The starting design was a 91-residue helical minibinder set against a DUF4326 domain-containing protein from Actinomyces.

Target sequence: MSPRRIQRRRTRGWRMPGGAVYVGRPSRWGNPFAVGGEYRVDSEPGAAALLGVPGPGEAVLRPQTRREAAVAYLAWLCWDLVLLPAKTGPVPPLPAIIVGELAGRDLACWCPLDEPCHADVLLAVAAGDPQCAIESLGLSTVVEPEDGVPL

Starting binder: MSEERAEELERRIRELKERIHRYFRLMPGYIRKIARIVLYREGDYPGTSKRYAEYYKRNAREYSIEEKEEAIEMLEEELERLEEMEREARR

All structures and changes in binding described here came from computation, and none from measurement.

The binder's third helix lay along the target from Asp42 to Val91, presenting Arg51, Tyr52, Tyr55 and Asn59. Binder Tyr63, in the following loop, met target Trp79, as did Lys33 and Ile37 from helix 2. Binder Tyr30 and Ile34, along with Met74 of helix 4, gathered around target Pro95.

## Variant 1: positions 32 and 63

Arg32→Glu + Tyr63→Ile was predicted to weaken binding. Binder Tyr63 had hydrogen-bonded to target Trp79 and the Pro92 backbone while resting against Trp79, Val91 and Leu94, whereas Arg32, on helix 2, only grazed target Val149. The variant could not be placed reliably. Isoleucine has neither ring nor hydroxyl, which makes position 63 the likelier cause.

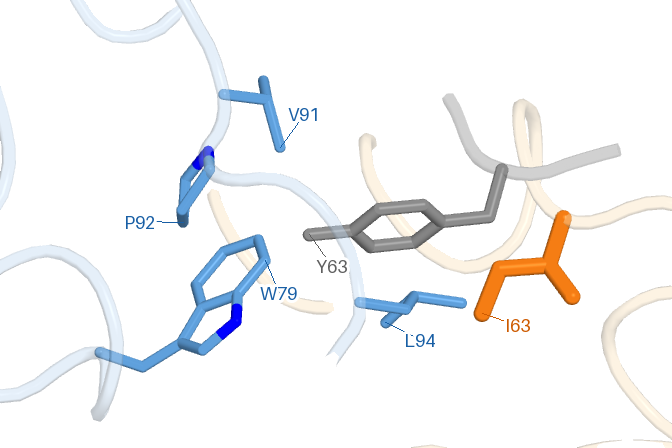
Tyr63→Ile beside target Trp79, Val91, Pro92 and Leu94, with the old side chain gray, the new one orange and target residues blue. These views use one predicted model apiece and draw its polar contacts as dashes; the text goes by what most predictions agree on, which may be fewer bonds.

## Variant 2: positions 52 and 63

Computed binding went down with Tyr52→Trp + Tyr63→Ile, so the start remained the incumbent. Binder Tyr52 had fitted against target Ser43, Glu44 and Val82 and hydrogen-bonded to the backbone from Trp79 to Leu81. Tryptophan may be too bulky there, but with Tyr63 also gone and no dependable pose, its share was unclear.

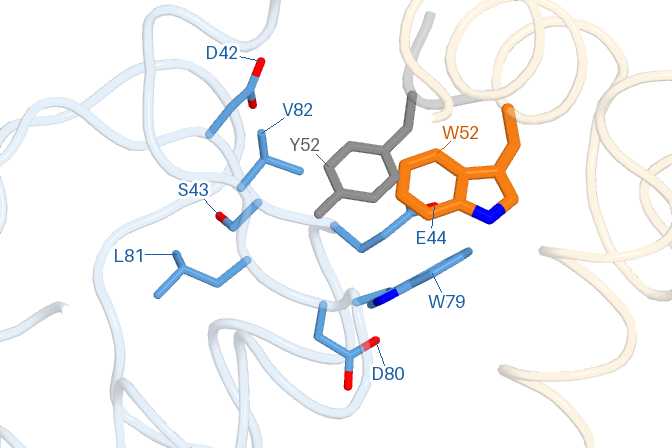
Tyr52→Trp, laid onto the earlier design's pose, among target Asp42 to Glu44 and Trp79 to Val82.

## Variant 3: positions 33 and 62

Lys33→Gly + Glu62→Arg was predicted to strengthen binding greatly, and this variant became the incumbent. At the end of helix 3, Glu62 had simply leaned on target Val91. Arginine kept that contact and hydrogen-bonded to the target backbone at Ala86, Lys87 and Gly89, plausibly because it can donate to carbonyls as glutamate cannot.

Gly33 gave up the lysine's salt bridge to target Asp80, but binder Arg36 took it over. Binder Arg58 lost some hold on the target loop, and Glu67 lost its bridge to target Arg28. Neither mutation was tested alone.

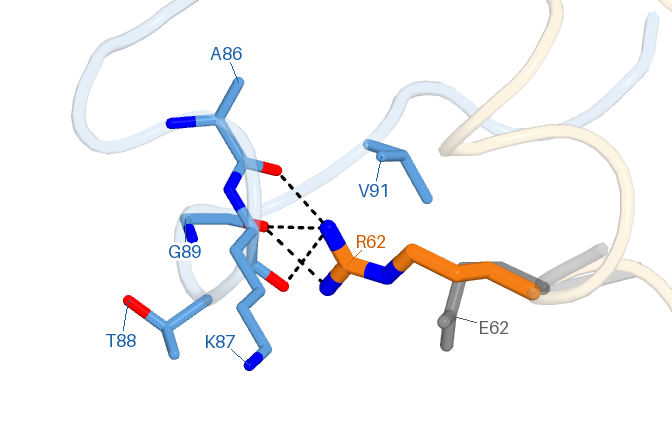
Glu62→Arg beside target Ala86, Lys87, Thr88, Gly89 and Val91.

## Variant 4: positions 30 and 52

By the score, Tyr30→Pro + Tyr52→Lys was far inferior to the incumbent. Lys52 formed salt bridges with target Asp42 and Glu44 but dropped the tyrosine's backbone bonds, while binder Arg51 and Tyr55 let go of Asp42. Pro30 lost target Pro95 and Val125 and may have strained helix 2. The new charge pairs evidently did not cover these losses.

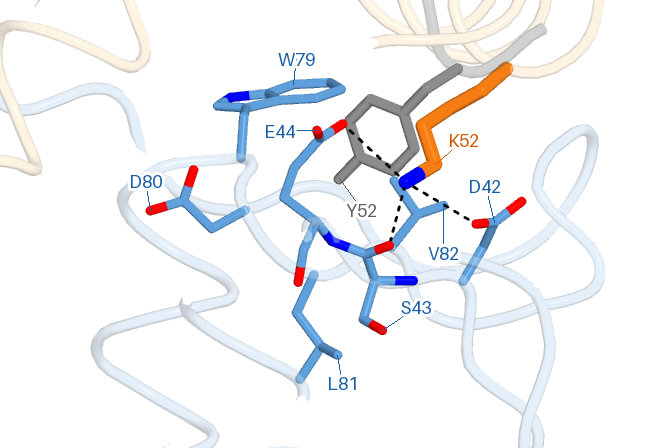
Tyr52→Lys with target Asp42 to Glu44 and Trp79 to Val82.

## Variant 5: positions 29 and 63

With Gly29→Ser + Tyr63→Ile, the design was much less likely to bind, by the model. Gly29, on helix 2, had only brushed target Cys78 and Leu151, and no trustworthy pose emerged to show what serine did. Tyr63→Ile had now fared badly beside different partners, pointing to the tyrosine's fit against target Trp79 as the common loss.

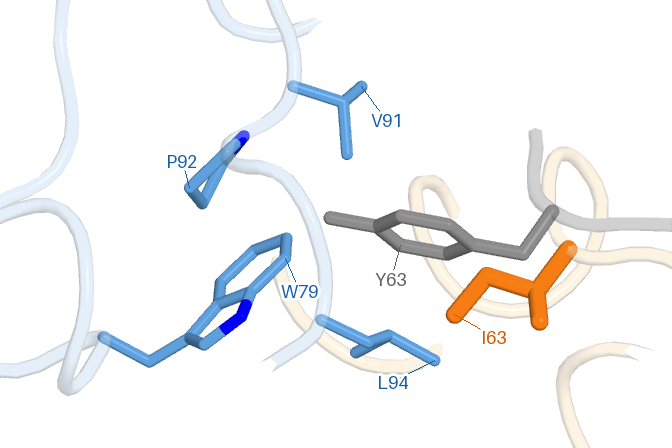
Tyr63→Ile with target Trp79, Val91, Pro92 and Leu94.

## Variant 6: positions 40 and 68

Computed binding went up with Tyr40→Ala + Lys68→Ile, and both mutations were carried forward. Position 40, on helix 2, had no lasting target contact before or after, and position 68, on helix 4, stayed at the fringe of target Leu94. Elsewhere, binder Tyr56 gained a hydrogen bond to the target's Trp79 backbone, and Glu70 settled against target Ile97. The mutated residues' own contacts did not explain the gain.

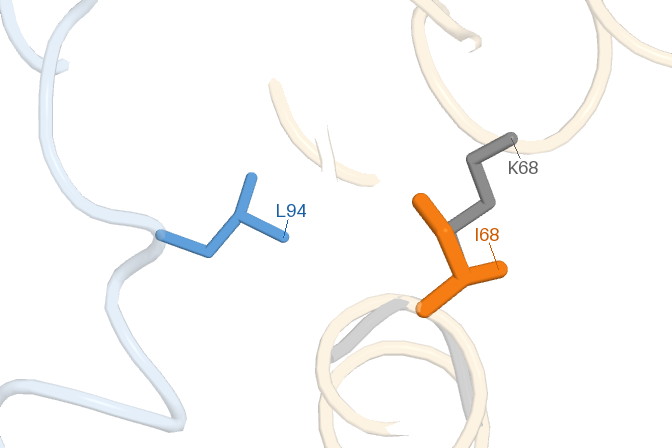
Lys68→Ile near target Leu94.

## Variant 7: positions 32 and 55

Arg32→Met + Tyr55→Ala was predicted to weaken binding sharply. Binder Tyr55 had hydrogen-bonded to target Asp42 and covered Val82, Leu84 and Ala86, a surface alanine is too short to span. The neighbouring salt bridge from binder Arg51 also disappeared. Met32 lost the arginine's contacts in the incumbent, with target Val149 and Pro150, so both mutations may have contributed.

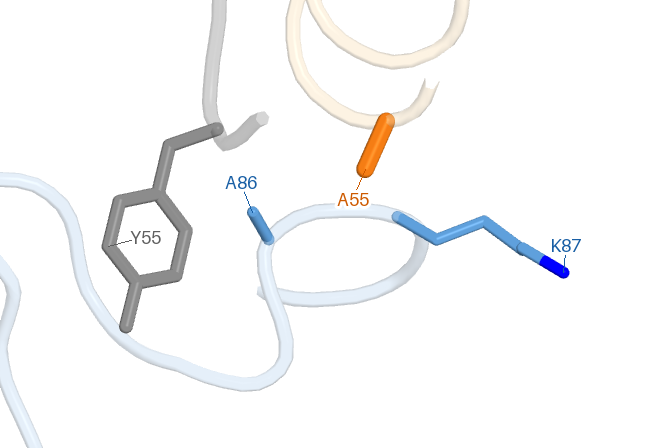
Tyr55→Ala near target Ala86 and Lys87, with the old binder laid onto the new pose.

## Variant 8: positions 27 and 67

Met27→Val + Glu67→Leu came out far inferior by the score. Locally little changed: loop residue 27 lost a faint touch on target Pro150, and Leu67, on helix 4, lay against target Ile97 as glutamate had. Farther off, binder Arg62 lost its bonds to target Ala86 and Lys87, and Glu70 left Ile97. The binder may have shifted, though the contacts did not show why.

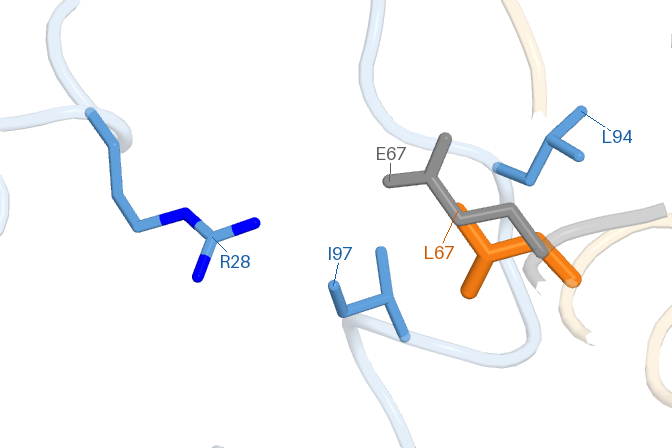
Glu67→Leu with target Arg28, Leu94 and Ile97.

## Variant 9: positions 62 and 74

Computed binding fell steeply with Arg62→Glu + Met74→Ile, and the model found no convincing placement. Glutamate could not supply the arginine's hydrogen bonds to the target backbone. Shorter, branched isoleucine might also fit poorly where Met74 had reached target Pro95, Ala96 and Val99. Since the start had docked with Glu62, that reversal may not be the whole explanation.

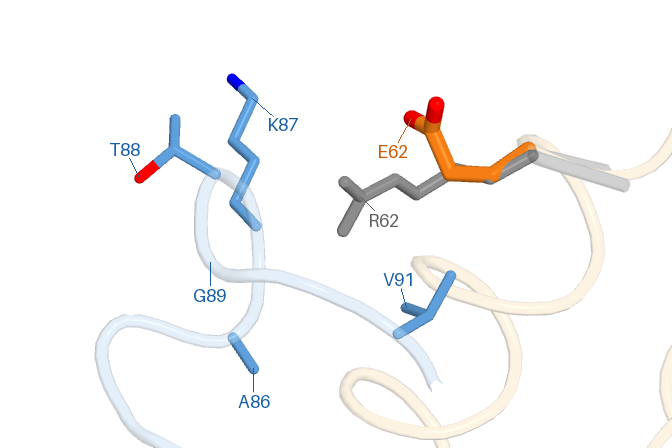
Arg62→Glu, laid onto the earlier design's pose, beside target Ala86 to Gly89 and Val91.

## Variant 10: positions 34 and 56

Ile34→Met + Tyr56→Met was superior by the score and became the incumbent. On helix 2, Ile34 had touched only target Pro95, whereas methionine extended across Leu94, Pro95 and Ala96. On helix 3, Met56 stayed against target Trp79 without the tyrosine's backbone bond. Binder Arg51 added packing against target Asp42, while Thr48 lost its bond to target Glu44 and Arg62 came off target Val91. Broader nonpolar coverage by Met34 is a reasonable explanation, though it was not isolated.

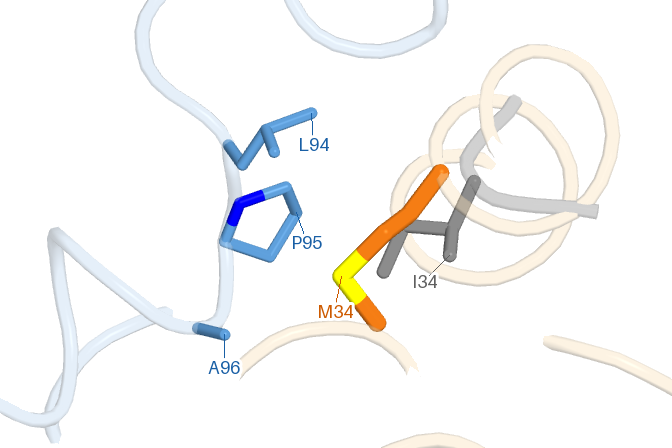
Ile34→Met against target Leu94, Pro95 and Ala96.

## Variant 11: positions 28 and 55

Pro28→Phe + Tyr55→Lys left computed binding about level, and the incumbent stayed. Lys55 preserved the tyrosine's packing and formed salt bridges with target Asp42 and Glu58. From its loop, Phe28 spread beyond target Pro130 to Gln131, Ile134, Thr141 and Pro150. Meanwhile binder Met34 lost target Ala96 and Met56 lost target Trp79, so gains at the edge may have been offset in the centre.

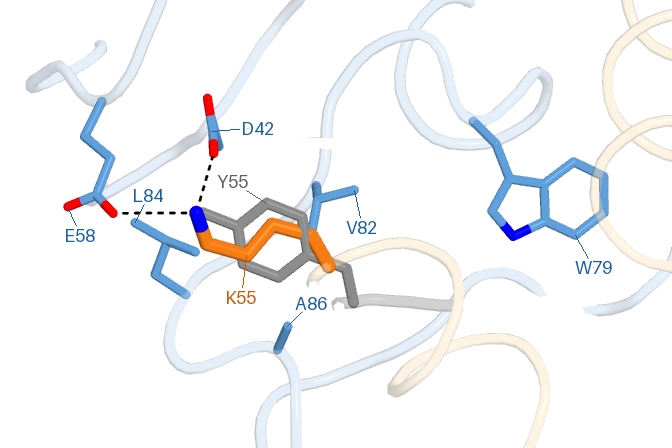
Tyr55→Lys among target Asp42, Glu58, Trp79, Val82, Leu84 and Ala86.

## Variant 12: positions 26 and 51

The model rated Leu26→Tyr + Arg51→Leu about as likely to bind as the incumbent, which was retained. Neither residue at position 26, on helix 1, held a persistent target contact. Leu51 gave up the salt bridge to target Asp42 and scarcely reached it, suggesting that this charge pair contributed little.

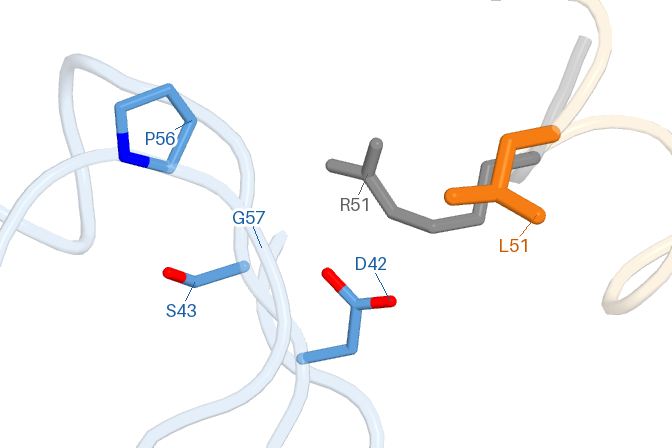
Arg51→Leu near target Asp42, Ser43, Pro56 and Gly57.

## Variant 13: positions 34 and 62

Met34→Tyr + Arg62→Asp was predicted to weaken binding severely, and the pose became uncertain. Aspartate is short and cannot donate the bonds that Arg62 made to the target loop, consistent with the result for glutamate. A rigid tyrosine might also sit badly where methionine followed target Leu94 to Ala96.

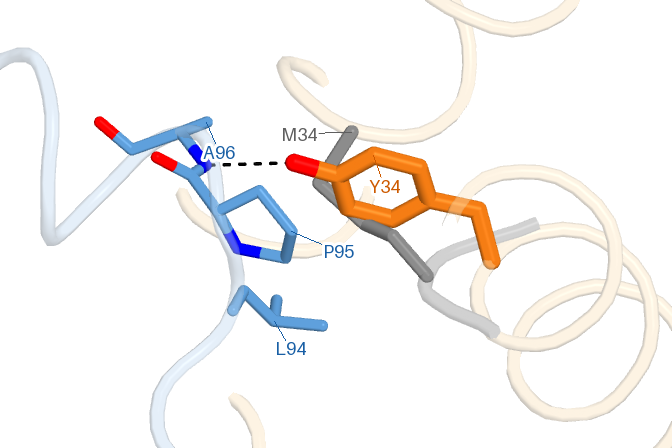
Met34→Tyr with target Leu94, Pro95 and Ala96.

## Variant 14: positions 29 and 55

Computed binding hardly moved with Gly29→Glu + Tyr55→Lys, and neither mutation was kept. Lys55 again retained the packing and paired with target Asp42 and Glu58, suggesting that its long chain can stand in for the ring. Glu29 gained contact with target Cys78 but brought its negative charge near Asp80, and binder Asn59 lost a backbone bond to target Ala86.

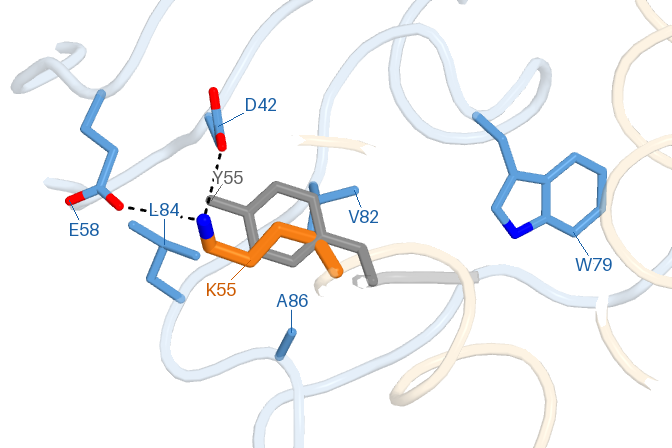
Tyr55→Lys beside target Asp42, Glu58, Val82, Leu84 and Ala86.

## Variant 15: positions 25 and 48

By the score, Arg25→Glu + Thr48→Ser roughly matched the incumbent and did not replace it. Position 25, on helix 1, made no sustained target contact with either charge, and loop residue 48 only skimmed target Glu44 in both forms. Both sites appeared peripheral.

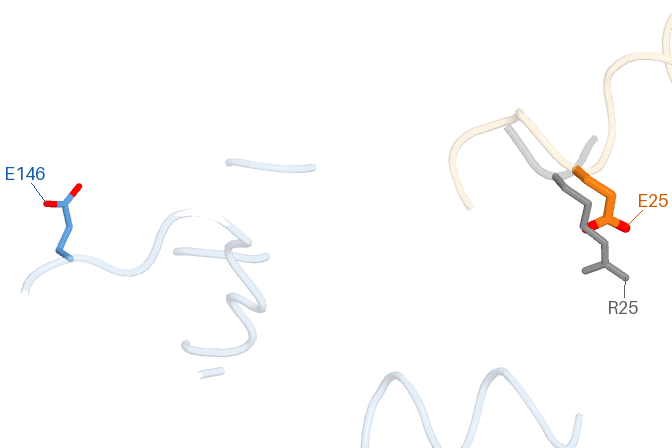
Arg25→Glu with target Glu146.

## Variant 16: positions 30 and 71

Tyr30→Asn + Ala71→Trp made binding much less likely, by the model, and yielded no reliable complex. Small, polar asparagine would poorly replace a ring that had covered target Pro95, Val125 and Pro130. On helix 4, Ala71 had sat just within reach of target Leu94 and Ala96, where tryptophan may not fit. Either could account for the drop.

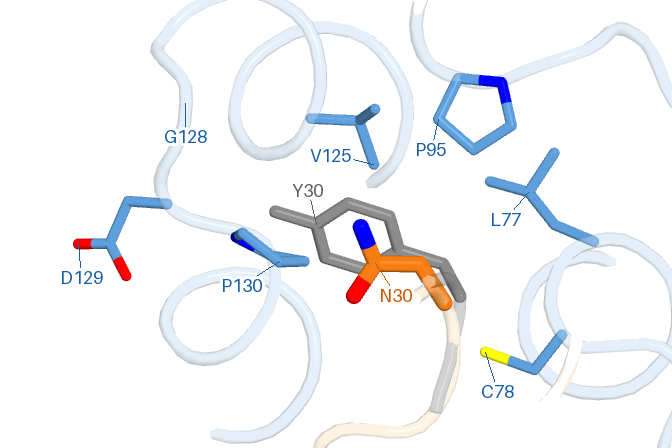
Tyr30→Asn among target Cys78, Pro95, Val125 and Pro130.

## The resulting design

Variant 10 was the best overall, far superior to the start by the score. It carried Lys33→Gly + Ile34→Met + Tyr40→Ala + Tyr56→Met + Glu62→Arg + Lys68→Ile, and its interface was predicted with confidence.

Final binder: MSEERAEELERRIRELKERIHRYFRLMPGYIRGMARIVLAREGDYPGTSKRYAEYMKRNARRYSIEEIEEAIEMLEEELERLEEMEREARR

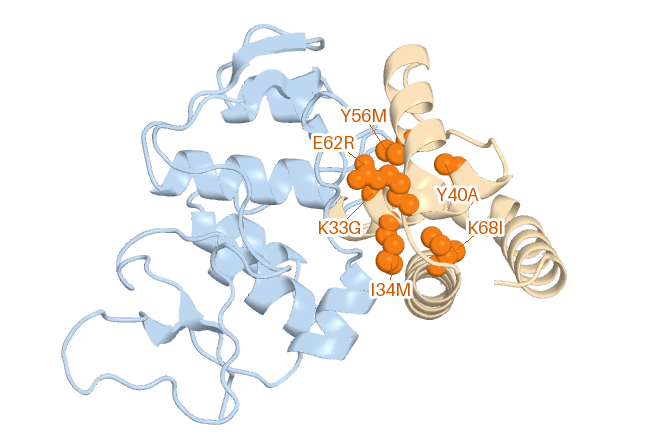
The whole final complex, with the target pale blue, the binder pale orange and side chains that differ from the start as orange spheres.

The predictions favored tyrosines that both pack and hydrogen-bond at binder positions 52 and 63, the first beside target Ser43 and Val82, the second against target Trp79, Val91 and Leu94. At position 62 they favored arginine, a long donor able to reach the target backbone from Ala86 to Gly89. Position 55 suited a side chain that covered target Val82, Leu84 and Ala86 and offered Asp42 a polar tip, whether tyrosine or lysine. Around target Pro95, the preference was for broad nonpolar contact from binder Tyr30, Met34 and Met74, while Ile37 and Met56 lay against target Trp79.

Because mutations came in pairs, these assignments remain inferences. On that footing, the predictions argued against an acid at binder position 62, isoleucine at 63, alanine at 55 and the loss of Tyr30 or Tyr52, and they left room for change at 25, 26, 48 and 51.